# Side-chain changes in an antibody Fv modelled against a single-stranded DNA-binding protein

Target, the single-stranded DNA-binding protein of Amedibacterium intestinale (possibly one domain of it): MNLSVFVGNVKEKPELMETPNGKFYAKVVISVERAFQNSEGITERDDIEFIFWNGLAKPFVDGVEKGSIVSVKARVQSRKYKNTKKETKLDYEFIVEKYSILVDKK

Starting Fv: VH: EVKLVESGGGLVQPGGSLSLSCAASGFDFSYFGMTWVRQPPGKALEWLALIRNEVRGGTTEYSASVKGRFTISRDNSQSILYLQMNALRAEDSATYYCTRLVNPLYLFLYWGQGTTLTVSS VL: DIQMTQSPASLSVSVGETVTITCRATKNIDDDLAWYQQKQGRSPQLLVYAADSLIDGVPSRFSGSGSGTQFSLRINSLQSEDFGNYYCQHNKNPPFTFGGGTKLEIK

Backbone model:
Amino acid sequence: MNLSVFVGNVKEKPELMETPNGKFYAKVVISVERAFQNSEGITERDDIEFIFWNGLAKPFVDGVEKGSIVSVKARVQSRKYKNTKKETKLDYEFIVEKYSILVDKK
Amino acid sequence: EVKLVESGGGLVQPGGSLSLSCAASGFDFSYFGMTWVRQPPGKALEWLALIRNEVRGGTTEYSASVKGRFTISRDNSQSILYLQMNALRAEDSATYYCTRLVNPLYLFLYWGQGTTLTVSS
Amino acid sequence: DIQMTQSPASLSVSVGETVTITCRATKNIDDDLAWYQQKQGRSPQLLVYAADSLIDGVPSRFSGSGSGTQFSLRINSLQSEDFGNYYCQHNKNPPFTFGGGTKLEIK
């Protein structure tokens, strides 16, 4: 089973991107609050990057601004790549499967 | 489908001015950077100017060959890219292409069919 | 500014032969190099990006290679539809200079 769920704030207005083969995507950093305070009474946040592919990308980019509150359901996907020294490295991507834009009353 | 259609080319005397336009369709214009590239008859391609998308502040860059004479601009509500060309010279005679960039890369993926400018006395 | 030197300026070859076009940058551009094909009377088309990545639909007989300042485009088993002009271009940062082009003619 590969499932993650997050609620947080969009850190910067996302940019709609495109691969050279014409597939749309967006890379979005969501600031997620930790469920606890540190020893100084401060609730820290985690900045987590998510990838929105294809039909998810444009509606999300259209629907959010910096600071928008969103929920995302994502899978974690591994990625192997070679760095500039041609060493094989392992990294992880959060691939969004579903999202909701949460609208707060003002 | 992405479509780019240039217009406004023609015959101009040296020292003259001309404005080119590029009508864009098939994509959300304001999300993408745009460029102009020219090609003199029988010669190589030359990049001229860049205008970035709205998220990147709509900033512009120019090649040294046209800086100060040409102005790139865009109308996001009409999905039109412009190139205002002033102080035209014979060496500006070329086919002018508008192109759309691939975000976040500076790759010229989509090209129009071009419009031809001839500068002669 | 980064200048691109492309060679040869022209080639005349037969269908089925293998050709290599080279491109040299005056400064390190990592892998920020693209190759374009332009058939007579047509707009350029992107073939290769990131020095060695083919655009979908480009035949596998095309291959790009190189990094830093030295790059090549190789066409194996040349087909009649491959003739035309080829351009390299760096896309590292403005100004985005093109190579002088290579005219590929079929004997």

The site centred on target K13 to Y25, a stretch of strand and loop, and extended to helical K58, V61 and D62. In the starting model, heavy CDR-H3 lay along target E15 to P20, with heavy R100 forming a salt bridge to E18. Heavy N53 and R56 met target E15, heavy D28 paired with target K58, and the light chain touched target P20 and N21.

All structures and outcomes here were computed, and remain plausible predictions that no experiment has checked. Residues are numbered sequentially along each chain, and each trial was compared with the incumbent, the best design up to that point.

## Trial 1: heavy P104I

Heavy P104, in CDR-H3, packed against target M17. My reading of the prediction was that P104I weakened binding, so the starting design remained the incumbent.

Isoleucine still met M17, and heavy L105 settled against target P20. However, target E18 lost its backbone hydrogen bond with heavy N103 and its hydrogen bond with heavy Y110. Proline restricts the backbone, and it may have held the loop in register with the target strand.

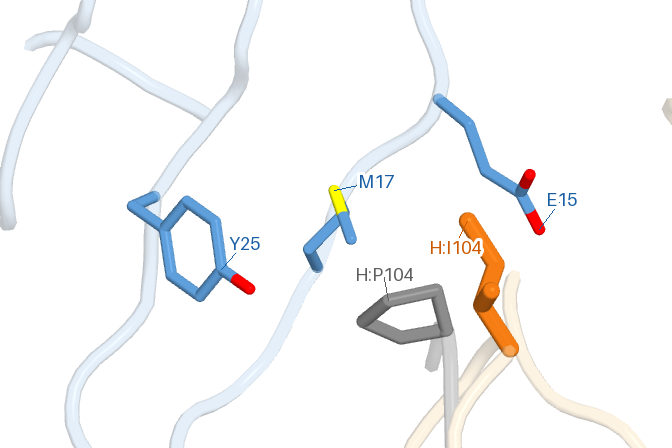
Heavy P104I near target E15, M17 and Y25, with the old side chain in gray, the new one in orange and target residues in blue. The close-ups each come from a single predicted structure, whose polar contacts are dashed; the text follows the consensus of the predictions, so the two can differ.

## Trial 2: heavy L105E

Heavy L105, also in CDR-H3, only grazed target P20. After L105E, predicted affinity stayed level with the incumbent's, and the change was not kept.

Glutamate grazed P20 too. Heavy N103 gained a hydrogen bond to target E15, while heavy Y31 stopped packing on target D62. The position was probably exposed enough to accept either a hydrocarbon or a charge.

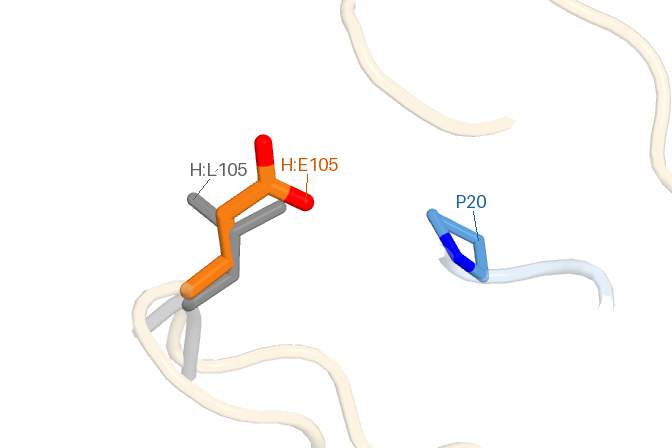
Heavy L105E beside target P20.

## Trial 3: light D56E

Light D56, in CDR-L2, packed on target N21 and hydrogen-bonded to it through both backbone and side chain. The computed verdict on D56E was essentially unchanged binding, and the incumbent stood.

The longer glutamate kept the packing and the backbone bond but lost the side-chain bond. That bond was probably worth little, as is common where water competes for the same groups.

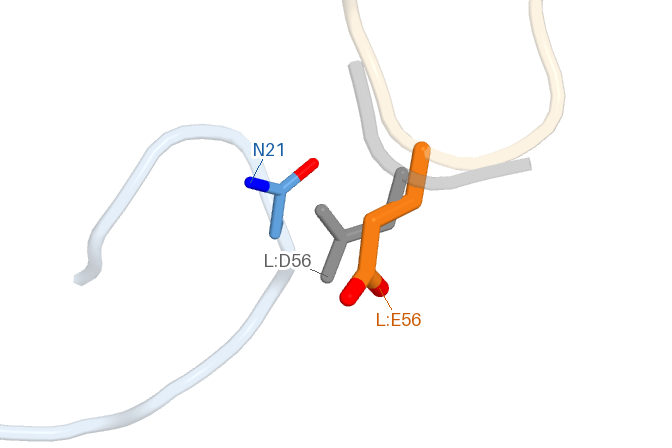
Light D56E beside target N21.

## Trial 4: light Y49S

Light Y49, a framework residue, packed against target P20. The Y49S variant's modelled binding roughly matched the incumbent's, and it was set aside.

Serine still reached P20, and heavy L105 now packed there too. Heavy N103 gained a hydrogen bond to target E15, and heavy F32 left target L16. The aromatic ring seemed dispensable, perhaps because heavy L107, heavy L109 and light I55 already covered the proline.

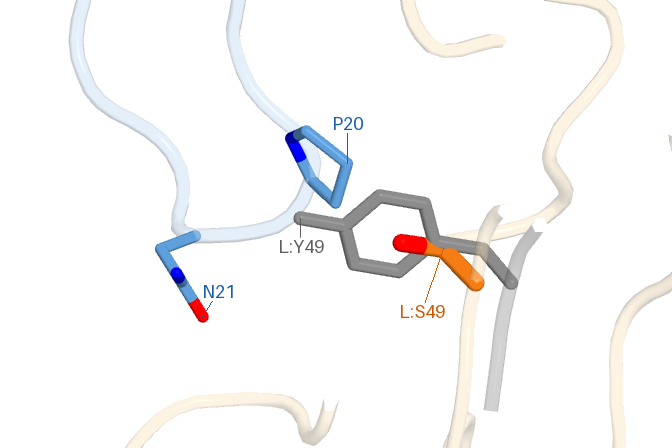
Light Y49S near target P20 and N21.

## Trial 5: light L54G

Light L54, in CDR-L2, had no steady contact with the target. L54G came out as a neutral change for predicted binding and was not adopted.

Glycine brushed target N21. Light D56 lost its side-chain hydrogen bond to N21, and heavy N103 gained one to target E15. Removing the whole side chain at no evident cost suggested that it contributed little to the interface.

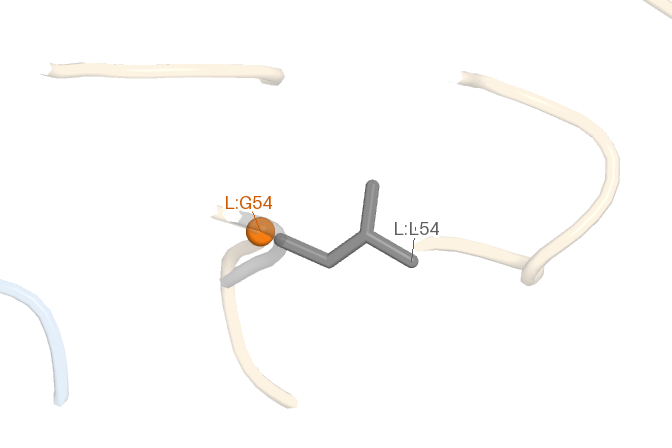
Light L54G, with no target residue close enough to draw.

## Trial 6: light Y49R

This trial put arginine in place of light Y49, which lay against target P20. By the model's account, Y49R probably impaired binding, and the incumbent stayed.

Arginine packed on P20, and heavy N103 gained its bond to target E15. But light I55 came away from P20, and light D56 lost its backbone bond to target N21. Since serine had been tolerated, losing the ring was an unlikely cause. More plausibly, the long cationic side chain displaced CDR-L2 from the target loop.

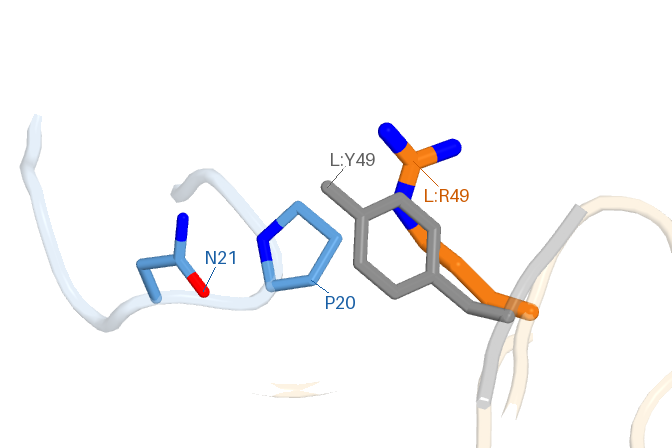
Light Y49R near target P20 and N21.

## Trial 7: heavy G58E

Heavy G58, in CDR-H2, made no lasting contact with the target. I took the prediction to mean that G58E left binding about where it was, so the glycine stayed.

Glutamate found no partner either. The added charge presumably sat in solvent, too far from the target to matter.

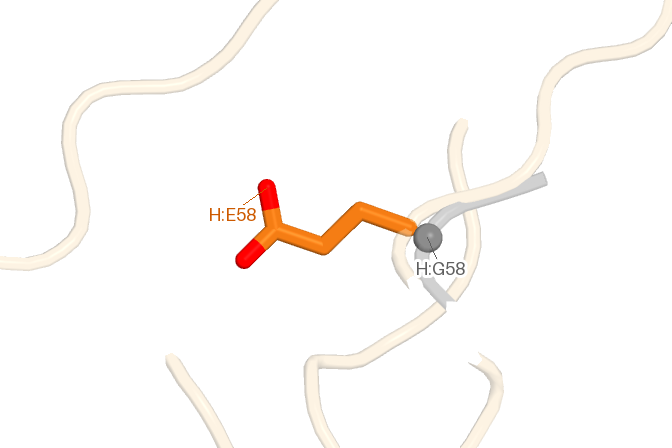
Heavy G58E, with no target residue within drawing range.

## Trial 8: heavy Y31K, heavy F32R and light I55P

In CDR-H1, heavy Y31 packed on target L16, V61 and D62 and hydrogen-bonded to D62, while heavy F32 packed on target L16 and F24. Light I55, in CDR-L2, touched target P20. After these changes, predicted affinity fell far below the incumbent's, and all were dropped.

The complex could not be placed reliably, leaving no new contacts to interpret. Exchanging aromatic rings for charges over a largely hydrophobic patch was a plausible cause, but the proline might also have distorted CDR-L2.

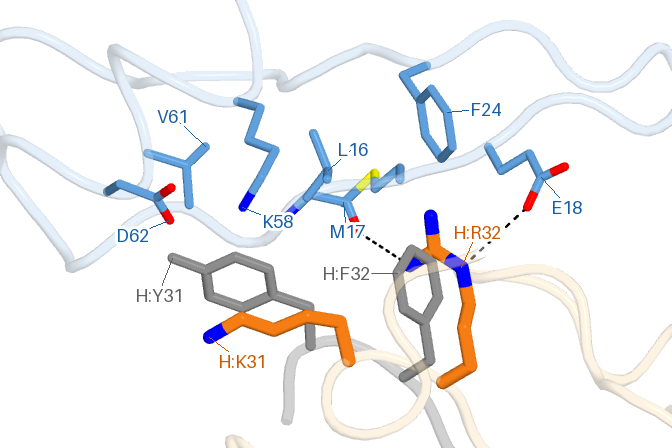
Heavy F32R and Y31K near target L16, M17, E18, F24, K58, V61 and D62.

## Trial 9: light Y49R, L54F and D56R

Light Y49 touched target P20, light L54 had no steady partner, and light D56 hydrogen-bonded to target N21. The computed verdict on this combination was reduced binding, and it was discarded.

No dependable binding geometry emerged. Y49R had already been unfavorable alone and might have accounted for the loss, so the trial said little about the phenylalanine or the second arginine.

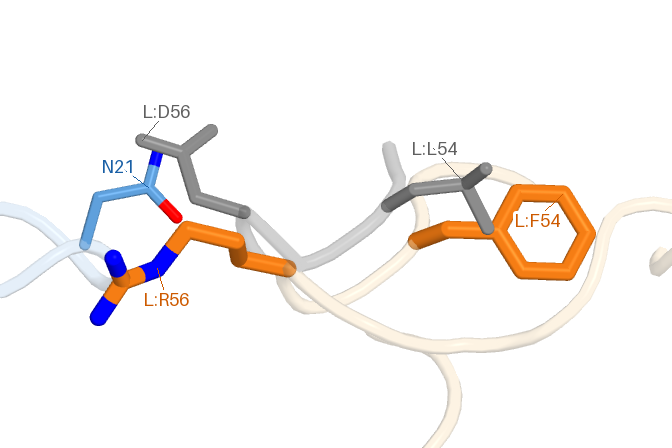
Light D56R and L54F near target N21.

## Trial 10: light L54M

Light L54, which lacked a steady target contact, was changed to methionine. The variant's predicted binding paralleled the incumbent's, and leucine was retained.

Methionine only skimmed target N21. With glycine, leucine and methionine performing alike, the position appeared largely indifferent to side-chain size.

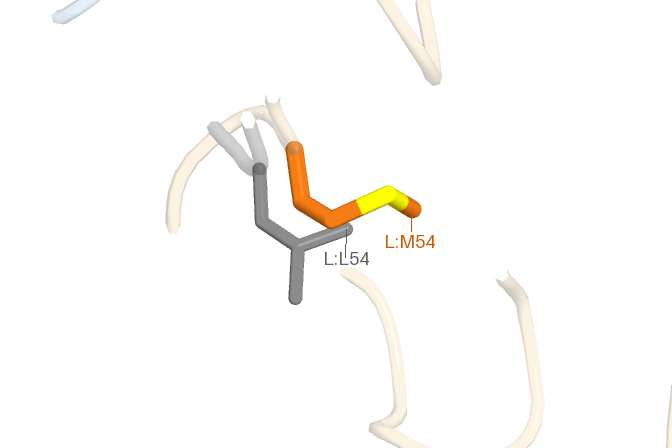
Light L54M, with no target residue near enough to show.

## Trial 11: heavy Y31G, heavy V102Y and light D56L

Heavy Y31 bridged target L16 and the helix, heavy V102 in CDR-H3 packed on target E18, and light D56 bonded to target N21. Together the changes amounted to a severe downgrade in modelled binding, and none was kept.

The model gave no trustworthy arrangement of the complex. Glycine removed a broadly contacting ring, tyrosine may have crowded E18, and leucine removed a polar group beside N21. Their shares of the loss could not be separated.

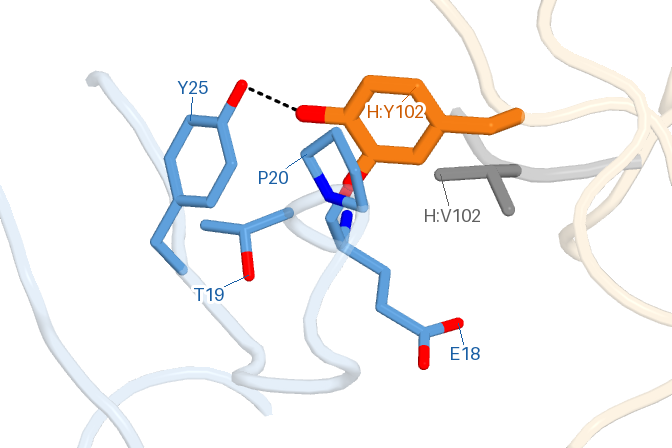
Heavy V102Y near target E18, T19, P20 and Y25.

## Trial 12: heavy V55I, heavy L105E and light Y49S

Heavy V55, in CDR-H2, lightly touched target K13, P14 and E15. Heavy L105 grazed target P20, and light Y49 packed on it. According to the model, the combination probably improved binding, and it became the incumbent.

Heavy I55 packed on K13 and E15, while heavy E105 and light S49 met P20 much as their predecessors had. Heavy Y31 lost its packing on target V61 and D62. Isoleucine's extra carbon may have reached the aliphatic stems of the charged target residues. L105E and Y49S had each been neutral alone, but V55I was never tested singly, so the gain belonged to the set.

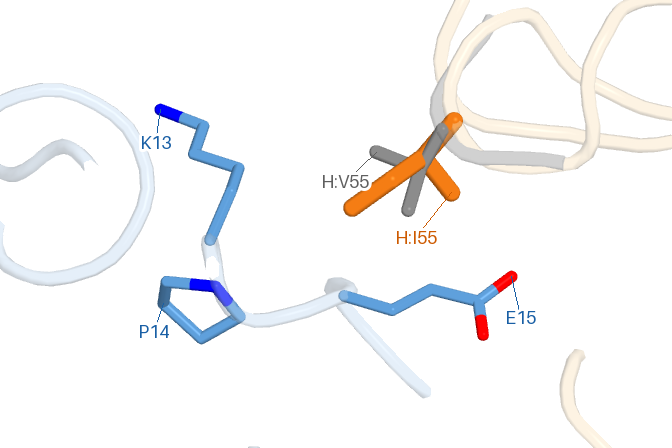
Heavy V55I near target K13, P14 and E15.

## Trial 13: heavy V102A

Heavy V102 packed against target E18. My reading of the prediction was that V102A strengthened binding, and it was carried forward in the new incumbent.

Alanine touched E18 only lightly, and no new contact explained the gain. One possibility was that the branched valine had crowded the spot where CDR-H3 met the target strand, and a methyl group fitted more easily.

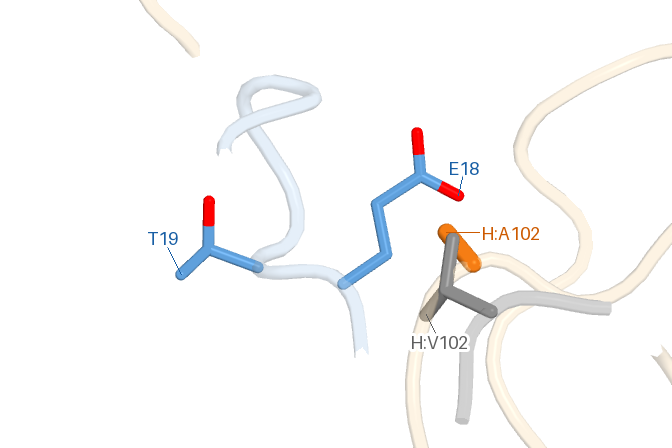
Heavy V102A beside target E18 and T19.

## Trial 14: light D56E

Light D56, still bonded to and packed against target N21, was changed to glutamate in the updated design. Afterwards, predicted affinity was on a par with the incumbent's, and aspartate stayed.

As in trial 3, the side-chain hydrogen bond disappeared while the backbone bond and packing survived. The repeat supported the inference that side-chain length mattered little here.

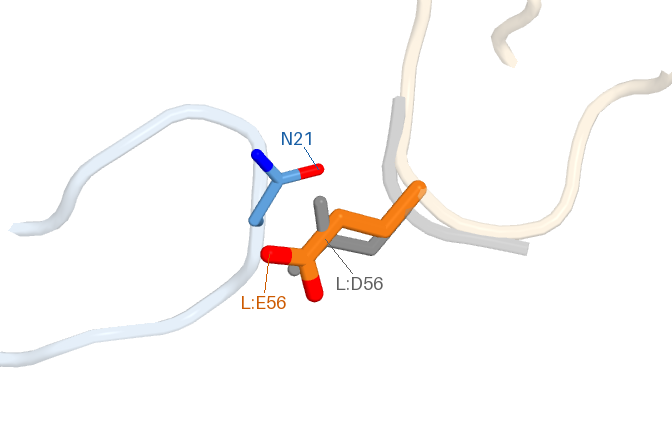
Light D56E next to target N21.

## Trial 15: heavy Y110L

Heavy Y110, at the end of CDR-H3, hydrogen-bonded to target E18. The computed verdict on Y110L was improved binding, and the variant took over as incumbent.

Leucine made no steady target contact, but heavy Y31 regained its packing on target V61 and D62. Removing the ring may have let the Fv settle toward the helix. The lost hydrogen bond was apparently expendable, perhaps because heavy R100 already paired with E18.

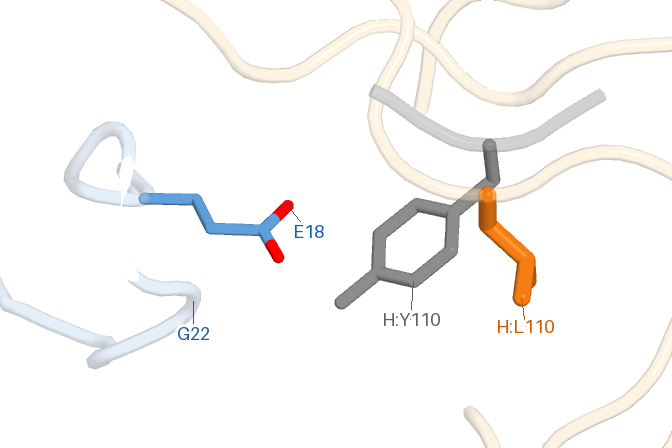
Heavy Y110L near target E18 and G22.

## Trial 16: heavy N53S, I55V and A102V

Heavy N53, in CDR-H2, hydrogen-bonded to target E15, heavy I55 packed on target K13 and E15, and heavy A102 lay against target E18. The triple variant's modelled binding fell far short of the incumbent's, and it was rejected.

Serine scarcely reached E15, and heavy V55 kept E15 but lost K13. Heavy V102 pressed on target E18, T19 and P20. Heavy F32 gained packing on E18 and heavy N103 bonded to the backbone of target L16, while heavy Y31 stopped packing on target D62 and heavy L109 on E18.

The wider contact at heavy 102 did not rescue the design, consistent with crowding there. A weaker hold on K13 and E15 could also have contributed, and no single change could be blamed.

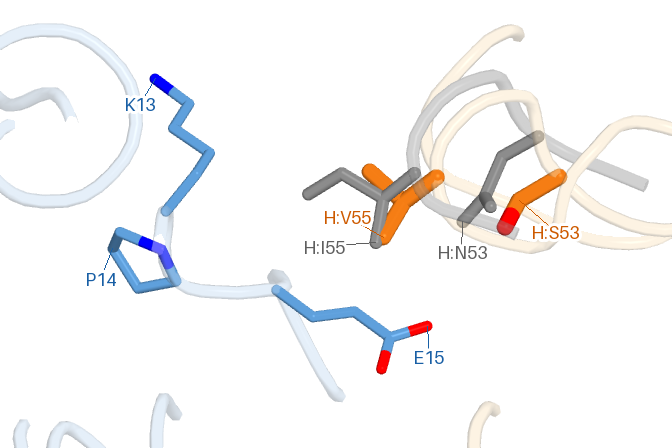
Heavy I55V and N53S near target K13, P14 and E15.

## Trial 17: heavy R52L

Heavy R52, in CDR-H2, had no steady contact with the target. R52L was a major downgrade to predicted binding, and arginine was retained.

Leucine made no steady contact either, so the interface did not explain the loss. Arginine may have supported the loop carrying heavy N53, I55 and R56, or supplied useful positive charge in the region of target E15.

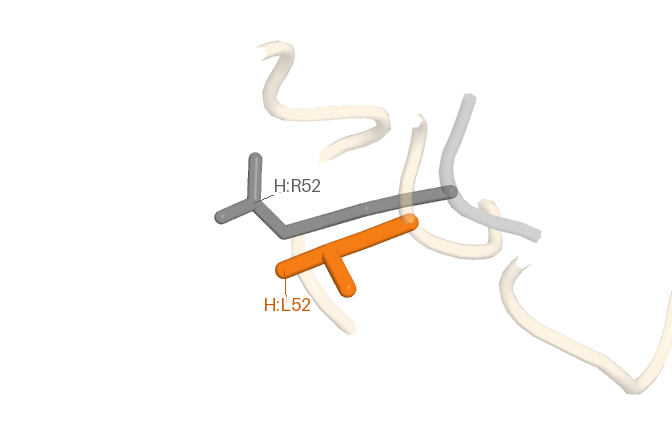
Heavy R52L, with no target residue close enough to appear.

## The resulting design

The best design overall came from trial 15 and carried heavy V55I, V102A, L105E and Y110L with light Y49S. Its predicted binding was far better than that of the start, although confidence in the modelled interface was only moderate.

Final Fv: VH: EVKLVESGGGLVQPGGSLSLSCAASGFDFSYFGMTWVRQPPGKALEWLALIRNEIRGGTTEYSASVKGRFTISRDNSQSILYLQMNALRAEDSATYYCTRLANPEYLFLLWGQGTTLTVSS VL: DIQMTQSPASLSVSVGETVTITCRATKNIDDDLAWYQQKQGRSPQLLVSAADSLIDGVPSRFSGSGSGTQFSLRINSLQSEDFGNYYCQHNKNPPFTFGGGTKLEIK

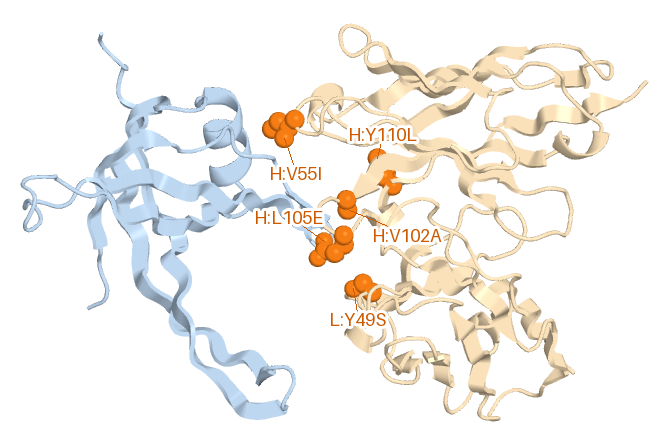
The whole final complex, with the target in pale blue, the binder in pale orange and side chains that differ from the start as orange spheres.

## What this target wants from a binder

The predictions favored a binder that followed the target's E15 to P20 segment and met its acids with positive or polar groups. Heavy R56 and N53 served E15, heavy R100 served E18, and heavy N103 bonded to both E15 and the backbone of E18. Proline at heavy 104, against target M17, was preferred to isoleucine. Alanine was preferred to valine at heavy 102, and leucine to tyrosine at heavy 110.

Around that core, the best model had aromatic heavy Y31 on the helix, aromatic heavy F32 on target F24, and acidic heavy D28 opposite target K58. Aliphatic heavy I55 lay on target K13 and E15, while heavy L107, heavy L109 and light I55 surrounded target P20. These preferences were less certain, because the residues were changed only in combinations or not at all.

Light 56 held target N21 through its backbone with either acidic side chain, and light 49 accepted tyrosine or serine. Heavy 58, heavy 105 and light 54 tolerated the single changes tried. The predictions argued against arginine at light 49, against combinations that removed the CDR-H1 aromatics or enlarged heavy 102, and against replacing heavy R52 with leucine, even though it had no steady contact with the target.